# Side-chain replacements in a nanobody designed against a Psychromonas protein

The target is a dinitrogenase iron-molybdenum cofactor biosynthesis domain-containing protein from an unclassified Psychromonas.

Target sequence, possibly a single domain: MSYVIALTGGKLAPRFSKAEIFEFYNTQKRKIAVYKNPALDVSGCAGKRLLVNLLIERQCKTVIVRKIGENTLAKLLQASIQVQQGNTRHNIDQLLDDAILETNLLTDASQGVPKKCNGHTEHKGCKGHAG

Starting nanobody, numbered sequentially along the chain: QVQLVESGGGVVQAGGSLRLSCAASGSFSSIDIIAWYRQAPGNVRRLVAAITSRRGKTNYEDSVRGRFTISRDNAENTVSLQMNSLKPEDTAIYYCNVLGLLEPPDGGRFSWGQGTQVTVSS

Predicted structure:
Amino acid sequence: MSYVIALTGGKLAPRFSKAEIFEFYNTQKRKIAVYKNPALDVSGCAGKRLLVNLLIERQCKTVIVRKIGENTLAKLLQASIQVQQGNTRHNIDQLLDDAILETNLLTDASQGVPKKCNGHTEHKGCKGHAG
Amino acid sequence: QVQLVESGGGVVQAGGSLRLSCAASGSFSSIDIIAWYRQAPGNVRRLVAAITSRRGKTNYEDSVRGRFTISRDNAENTVSLQMNSLKPEDTAIYYCNVLGLLEPPDGGRFSWGQGTQVTVSS
């Protein structure tokens, strides 16, 4: 079981799907893996799906975020991944302590940020399913 | 350190097929997502297809969906990319690697292989 922090510039990323990297920590707060955010390299919903699949494959317990989209939050909760909302001014140690103590869990998809239509013609939903 | 070696490239006419293979040193169980990338001359390396190690979930770039199939064989410790209905636009050096992994659990670093050239003539 691991805790995952979405990071940009060494700080909690303002937006989950736009983070530069994801750092994985064990319950002793030791870093055990670092991943580049696949959503930055793969456009649209396919990239976000890869990111969610990464967290599921790593058997992540809790993801620490600042802001997260409603659809992505729903997918994480449906996969039984806890989502802890953190503070961008906190360092990694503080973010991990708060997540271990479960001080600010997001428990419903409506607590996420509503999706904006950025460059897509109609609906902002995920495309690129169908394997 | 994860070591992946690509093979199976070649020259094929448009409409043809090729099957690429990615052989891993060590077990796939320590690797979360394995991906195929491609790089055309003068362009950046881009993701083509990915497969998750535990659940076998797949993801494809839009331009290859329905034409390419990524699959894994745990007994042979390989990941394959079946490429059908090839187009000249698919011409590139193809690479396989662990998706996004910068710092693995064992403290190693990963590197890109030499890749395998795929050339599709019209």

All structures and outcomes described here are computed, and none has been measured in an experiment.

Round 1. The nanobody receives Ile33Ala + Arg54Lys + Glu103Asp. In the parent, the best design so far, Ile33 of CDR1 rests on target Leu54. Arg54 of CDR2 hydrogen-bonds to target Ile56 and Glu57, and Glu103 of CDR3 forms a salt bridge with target Lys31 and a backbone hydrogen bond with target Val34. Predicted affinity is much lower, and no reliable binding geometry emerges. Each replacement shortens a contacting side chain, but their effects cannot be separated.

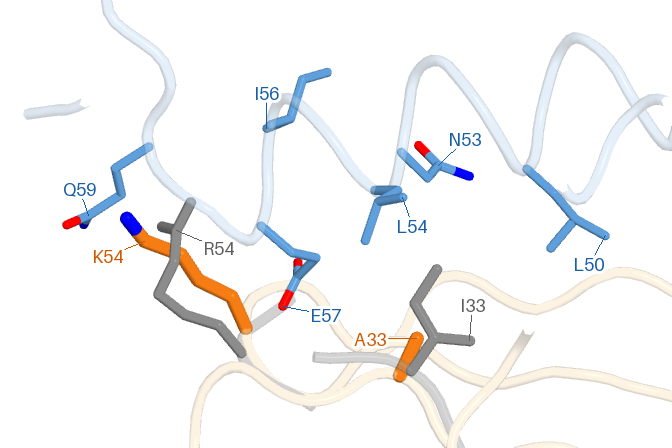
Arg54Lys and Ile33Ala, overlaid on the parent's pose near target Leu50, Leu54, Ile56 and Glu57, with old side chains gray, new ones orange and target residues blue. Each close-up shows one of several predicted models, with close polar atoms joined by dashes; some don't hold up in repeat predictions, and the text doesn't count them.

Round 2. The replacements are Thr52Leu + Arg55Asn + Lys57Arg + Leu102Ile. In CDR2, Thr52 hydrogen-bonds to Glu57 of the target's helix, Arg55 forms a salt bridge with that glutamate, and Lys57 grazes target Asn53. In CDR3, Leu102 lies along the target strand from Val34 to Lys36. The result is far lower predicted affinity. The complex is too uncertain to reveal which replacement is responsible.

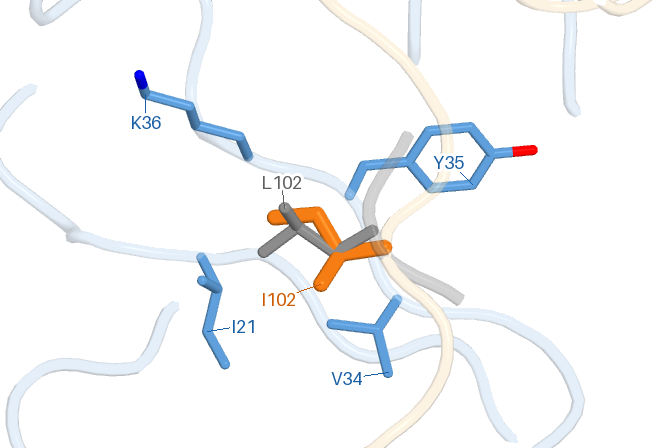
Leu102Ile beside target Val34, Tyr35 and Lys36.

Round 3. Gly100Ala adds a methyl group to a CDR3 residue whose backbone hydrogen-bonds to that of target Lys36. Predicted affinity is essentially unchanged, so the parent stays. Alanine keeps the bond and also leans on Lys36, suggesting room for a small side chain but little benefit from it.

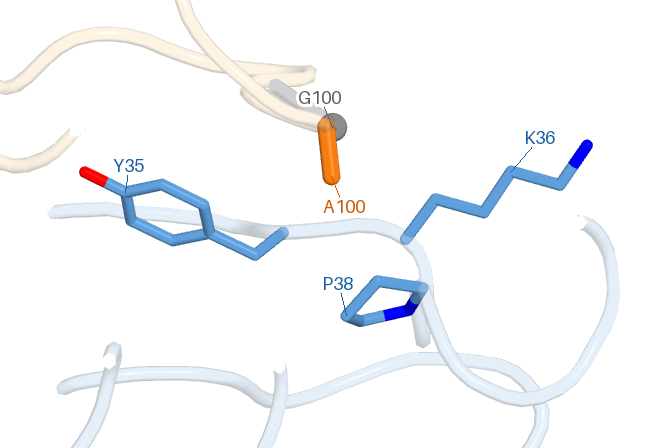
Gly100Ala with target Tyr35, Lys36 and Pro38.

Round 4. Thr52Lys alters the threonine that sits against target Asn53 and Glu57 and hydrogen-bonds to the latter. Predicted affinity is much lower, and the nanobody cannot be placed with confidence. Although lysine complements glutamate in charge, it is probably too long for a position so close to the helix.

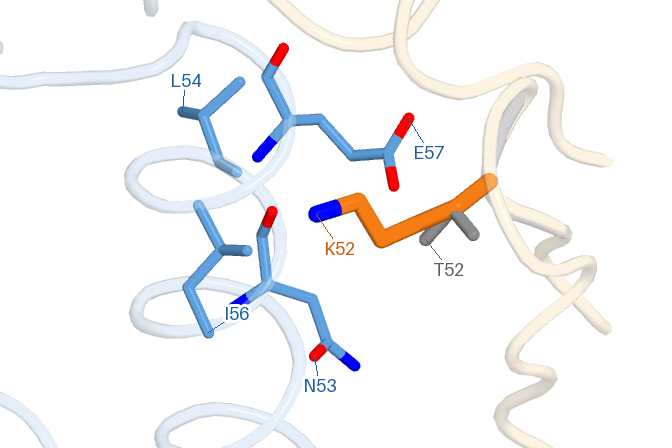
Thr52Lys, overlaid on the parent's pose, near target Asn53 and Glu57.

Round 5. Ala50Tyr enlarges a CDR2 residue that only brushes target Leu50. The variant has lower predicted affinity and no dependable pose. A light contact need not mean spare room, and the aromatic ring may crowd the helix or neighbouring binder residues.

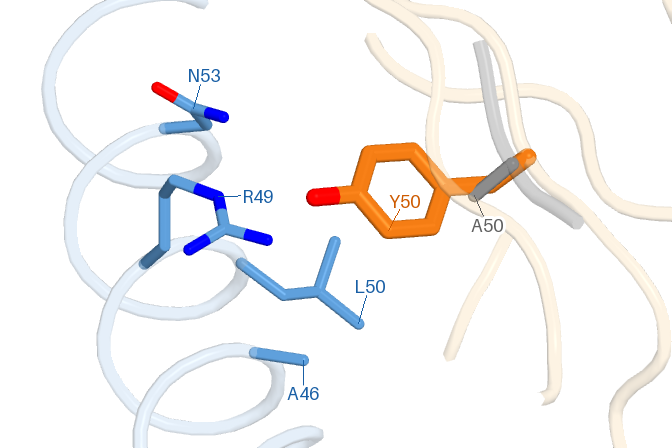
Ala50Tyr facing target Ala46, Arg49, Leu50 and Asn53.

Round 6. Leu102Asp changes the residue that pairs its backbone with target Val34 and lies against Val34, Tyr35 and Lys36. Predicted affinity is far lower. No trustworthy complex is available, but a short, charged side chain plausibly cannot supply leucine's nonpolar cover for this strand.

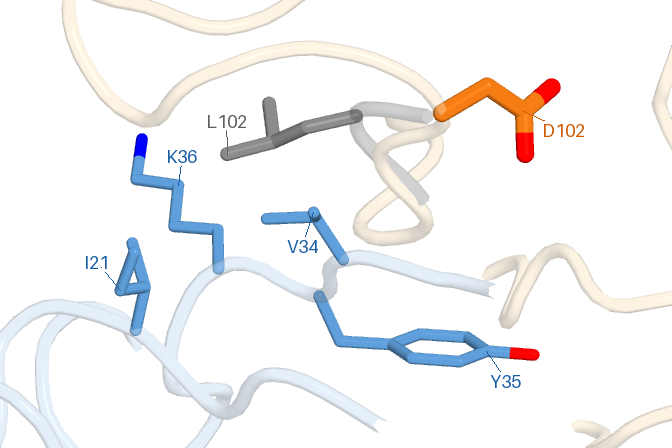
Leu102Asp with target Ile21, Val34, Tyr35 and Lys36.

Round 7. Arg55Leu replaces an arginine that hydrogen-bonds to target Asn53, touches target Ile56 and forms a salt bridge with target Glu57. Predicted affinity is higher, and the variant becomes the parent. Leu55 makes a backbone hydrogen bond to Glu57, while binder Leu47 now reaches target Leu50 and binder Lys57 settles on Asn53. The salt bridge appears dispensable, perhaps because a flexible, exposed ion pair gains little over its interactions with water.

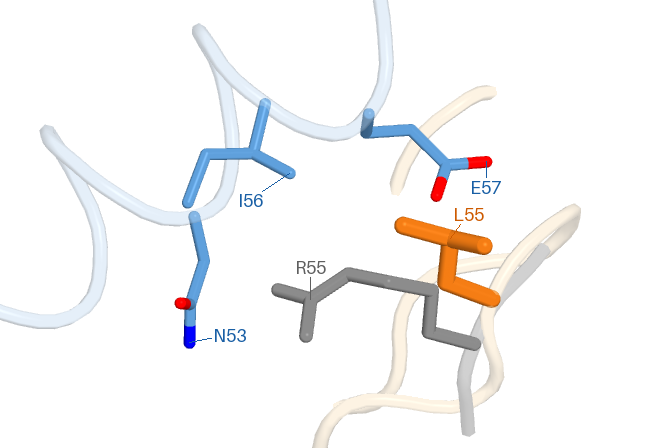
Arg55Leu beside target Asn53, Ile56 and Glu57.

Round 8. Glu103Gln neutralizes the residue that pairs with target Lys31 by charge and with target Val34 through the backbone. Predicted affinity stays about level, and the parent is retained. Gln103 has no persistent target contact, and binder Leu47 leaves target Leu50. Neither residue's lost contacts seem to contribute much.

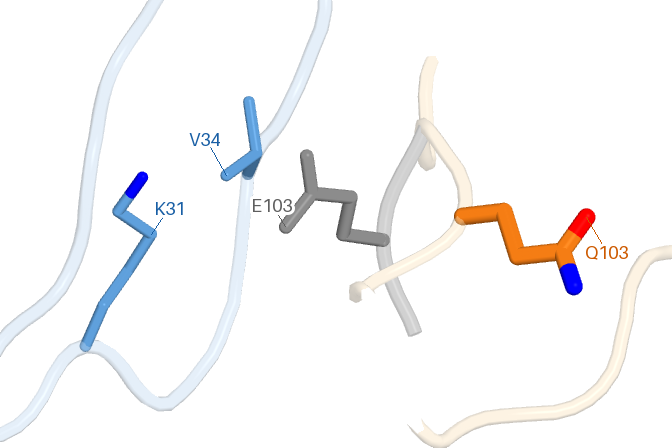
Glu103Gln near target Lys31 and Val34.

Round 9. Thr52His puts a ring in place of the hydroxyl-bearing side chain that bonds to target Glu57. A much lower predicted affinity follows, with no convincing pose. Histidine can donate a hydrogen bond, so its resemblance to the lysine result suggests that size and geometry matter here as well as polarity.

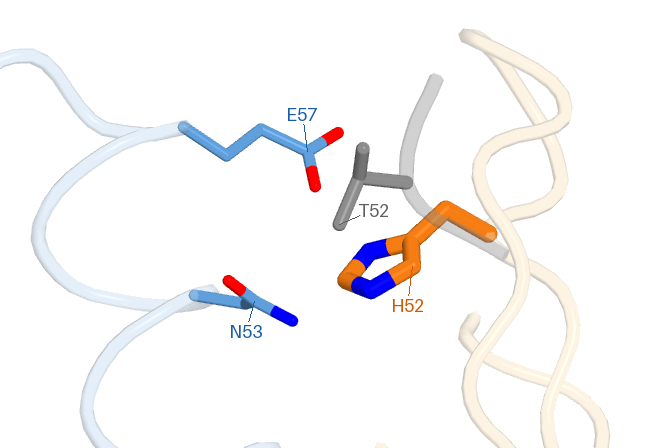
Thr52His facing target Asn53 and Glu57.

Round 10. Leu101Phe changes a CDR3 residue resting on target Tyr35. Predicted affinity is lower. Phenylalanine still meets Tyr35, but binder Leu47 loses target Leu50. The larger ring may shift the nanobody, although the same contact disappears without penalty in round 8, so the contacts leave the result unexplained.

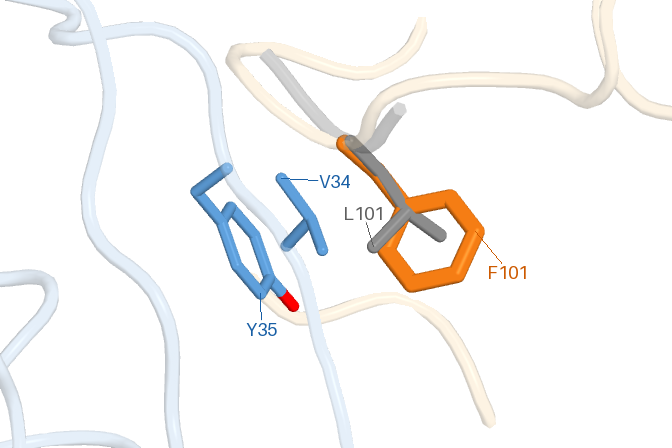
Leu101Phe beside target Val34 and Tyr35.

Round 11. Lys57Leu removes the charge from a CDR2 side chain lying against target Asn53 and Ile56. With higher predicted affinity, this variant takes over as the parent. Leucine touches the same residues, and probably covers Ile56 with a less flexible side chain that has no charge to desolvate.

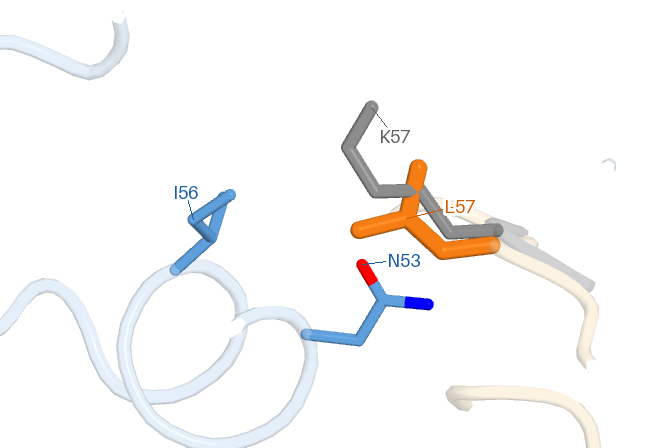
Lys57Leu with target Asn53 and Ile56.

Round 12. The combination is Leu57Phe + Asn59Ser + Gly100Glu. Binder Leu57 covers target Asn53 and Ile56, Asn59 touches target Leu50 and hydrogen-bonds to Asn53, and Gly100 bonds to the backbone of target Lys36. Predicted affinity is much lower. Phe57 keeps its partners, Ser59 turns to target Ala46 and Arg49, and Glu100 has no lasting contact. Binder Arg54 also loses its bond to Ile56. Disruption in both loops may contribute, but no replacement is isolated.

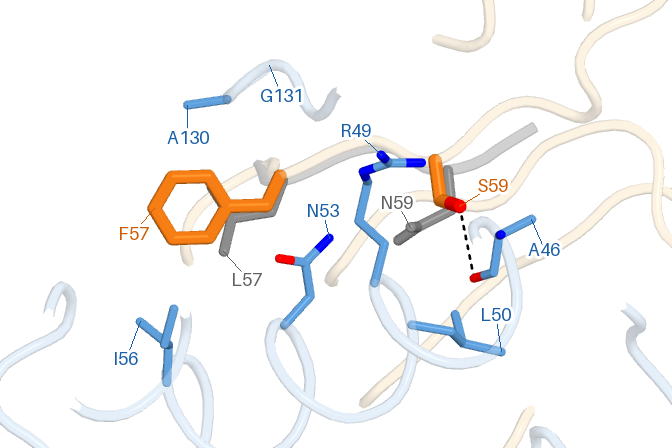
Asn59Ser and Leu57Phe near target Ala46, Arg49, Leu50, Asn53 and Ile56.

Round 13. Thr52Arg + Leu55Tyr + Glu103Met alters the binder's hydrogen bond from Thr52 to target Glu57, the contact of Leu55 with target Ile56, and the salt bridge from Glu103 to target Lys31. The predicted affinity is far lower, and the pose is unresolved. Arg52 is a reasonable suspect given the other enlargements at that position, though its companions may share the cost.

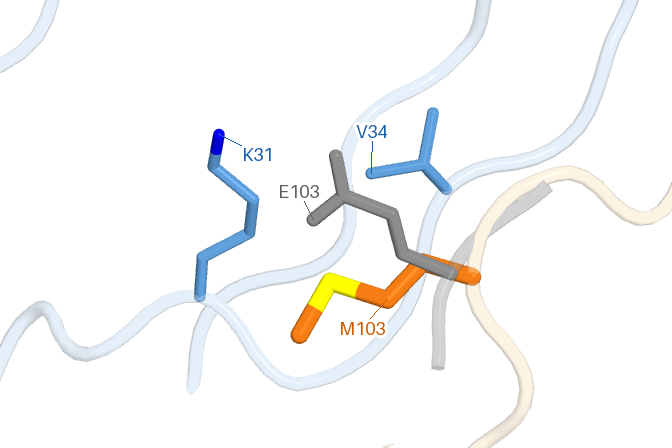
Glu103Met near target Lys31 and Val34.

Round 14. Arg54Val shortens a CDR2 side chain that hydrogen-bonds to the backbone of target Ile56 and Glu57 and lies against Glu57 and Gln59. Predicted affinity is lower. Only the bond from the binder's own backbone to Glu57 remains. Arginine probably suits the exposed carbonyls at the end of the helix, which valine's side chain cannot satisfy.

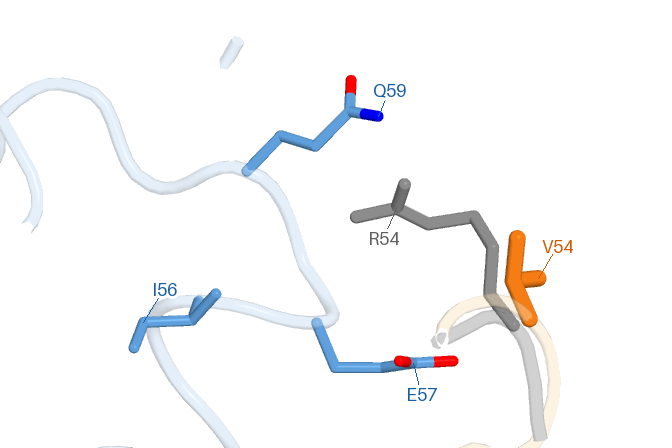
Arg54Val with target Ile56, Glu57 and Gln59.

Round 15. The replacements are Asp32Val + Gly100Met + Leu101Pro. Asp32 of CDR1 hydrogen-bonds to target Tyr35 and forms a salt bridge with target Arg58, but lies near the like-charged target Glu57. Gly100 bonds to target Lys36, and Leu101 rests on Tyr35. Predicted affinity is higher, and all three are carried forward. Val32 nestles against Tyr35, Glu57 and Arg58, Pro101 keeps the Tyr35 contact, and Met100 merely grazes that ring, without the bond to Lys36. Binder Ile33 gains target Leu50 as binder Asn59 and Leu99 lose it. Relief of charge repulsion and a stiffer CDR3 are both plausible, but neither is tested alone.

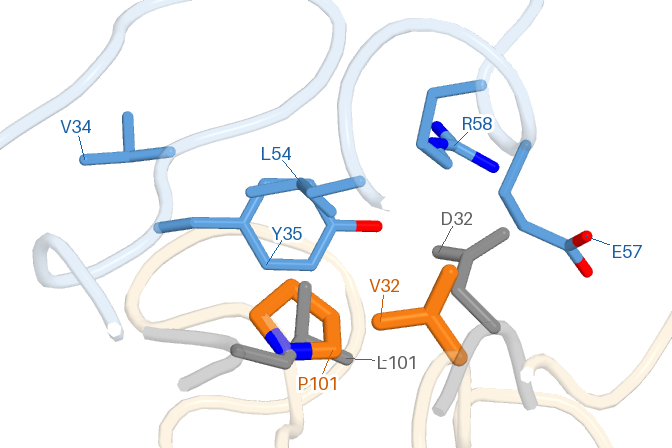
Asp32Val and Leu101Pro around target Val34, Tyr35, Leu54, Glu57 and Arg58.

Round 16. Leu102Ile substitutes an isomer for the leucine lying along target Val34, Tyr35 and Lys36. There is no appreciable change in predicted affinity, and the parent stands. Isoleucine keeps the backbone bond to Val34 and touches Val34 and Tyr35, while binder Glu103 regains its own backbone bond to Val34. Together with the aspartate result, this suggests that nonpolar character matters more than branching.

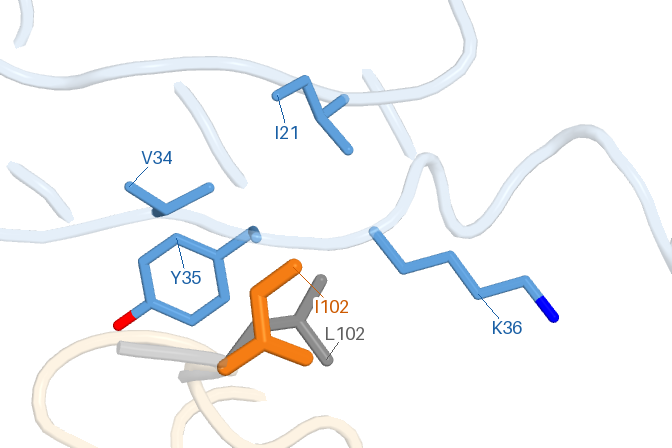
Leu102Ile against target Val34, Tyr35 and Lys36.

Round 17. Gly107Asp adds a charge at a CDR3 position with no persistent target contact. Predicted affinity remains about the same, and the replacement is not kept. Aspartate finds no steady partner either, consistent with a position outside the interface.

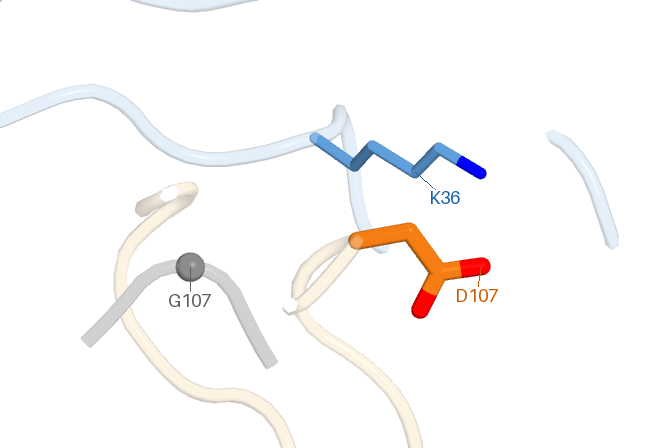
Gly107Asp near target Lys36, with the parent overlaid on the variant's pose.

Round 18. The nanobody receives Thr58Pro + Leu102Ile + Gly107Asp + Arg109Gly. Thr58 of CDR2 grazes target Asn53, Leu102 lies along the target strand, and Gly107 and Arg109 make no regular target contact. The variant shows higher predicted affinity and is adopted. Pro58 still only skims Asn53, Ile102 meets target Val34 and Lys36, and positions 107 and 109 remain free. Binder Phe110, however, now rests on target Lys36 and Pro38. Since Leu102Ile and Gly107Asp are each neutral alone, the gain probably involves Thr58Pro, Arg109Gly or a joint effect, perhaps a reshaping of CDR3 that brings Phe110 in.

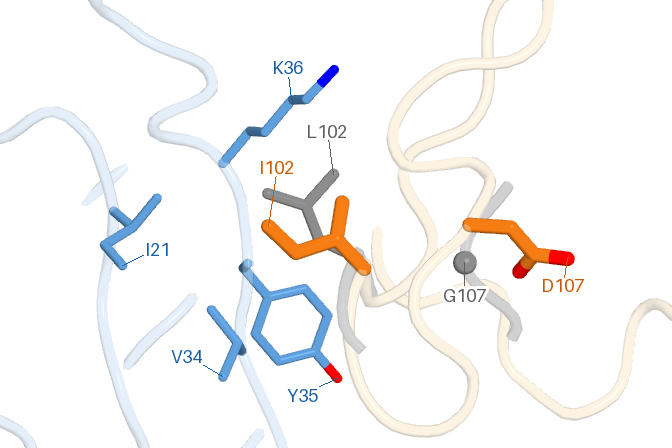
Leu102Ile and Gly107Asp with target Ile21, Val34, Tyr35 and Lys36.

The best design is that of round 18, which has a confidently modelled interface and far higher predicted affinity than the start. It carries Asp32Val + Arg55Leu + Lys57Leu + Thr58Pro + Gly100Met + Leu101Pro + Leu102Ile + Gly107Asp + Arg109Gly.

Final sequence: QVQLVESGGGVVQAGGSLRLSCAASGSFSSIVIIAWYRQAPGNVRRLVAAITSRLGLPNYEDSVRGRFTISRDNAENTVSLQMNSLKPEDTAIYYCNVLMPIEPPDDGGFSWGQGTQVTVSS

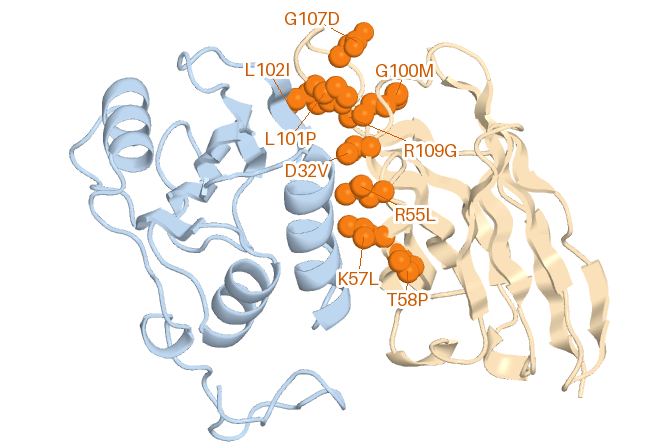
The whole final complex, with the target pale blue, the binder pale orange and the side chains that differ from the start as orange spheres.

The predictions favor a binder that grips both the target's helix around Glu57 and its strand from Val34 to Lys36. Against the helix, they favor a small hydrogen-bonding threonine at binder position 52, an arginine at 54 that reaches the target backbone, and leucines at 55 and 57 over target Ile56. Binder Val32 and Ile33 add nonpolar contact around target Leu54, although neither is tested alone.

Along the strand, the preferred arrangement is leucine or isoleucine at binder position 102, with its backbone paired to target Val34. Binder Pro101 on target Tyr35 and Phe110 on target Lys36 and Pro38 accompany the best predictions, without individual proof of their value. The salt bridges from binder positions 55 and 103 appear unnecessary. The predictions argue against larger side chains at binder positions 50 and 52, valine at 54, phenylalanine at 101 and aspartate at 102.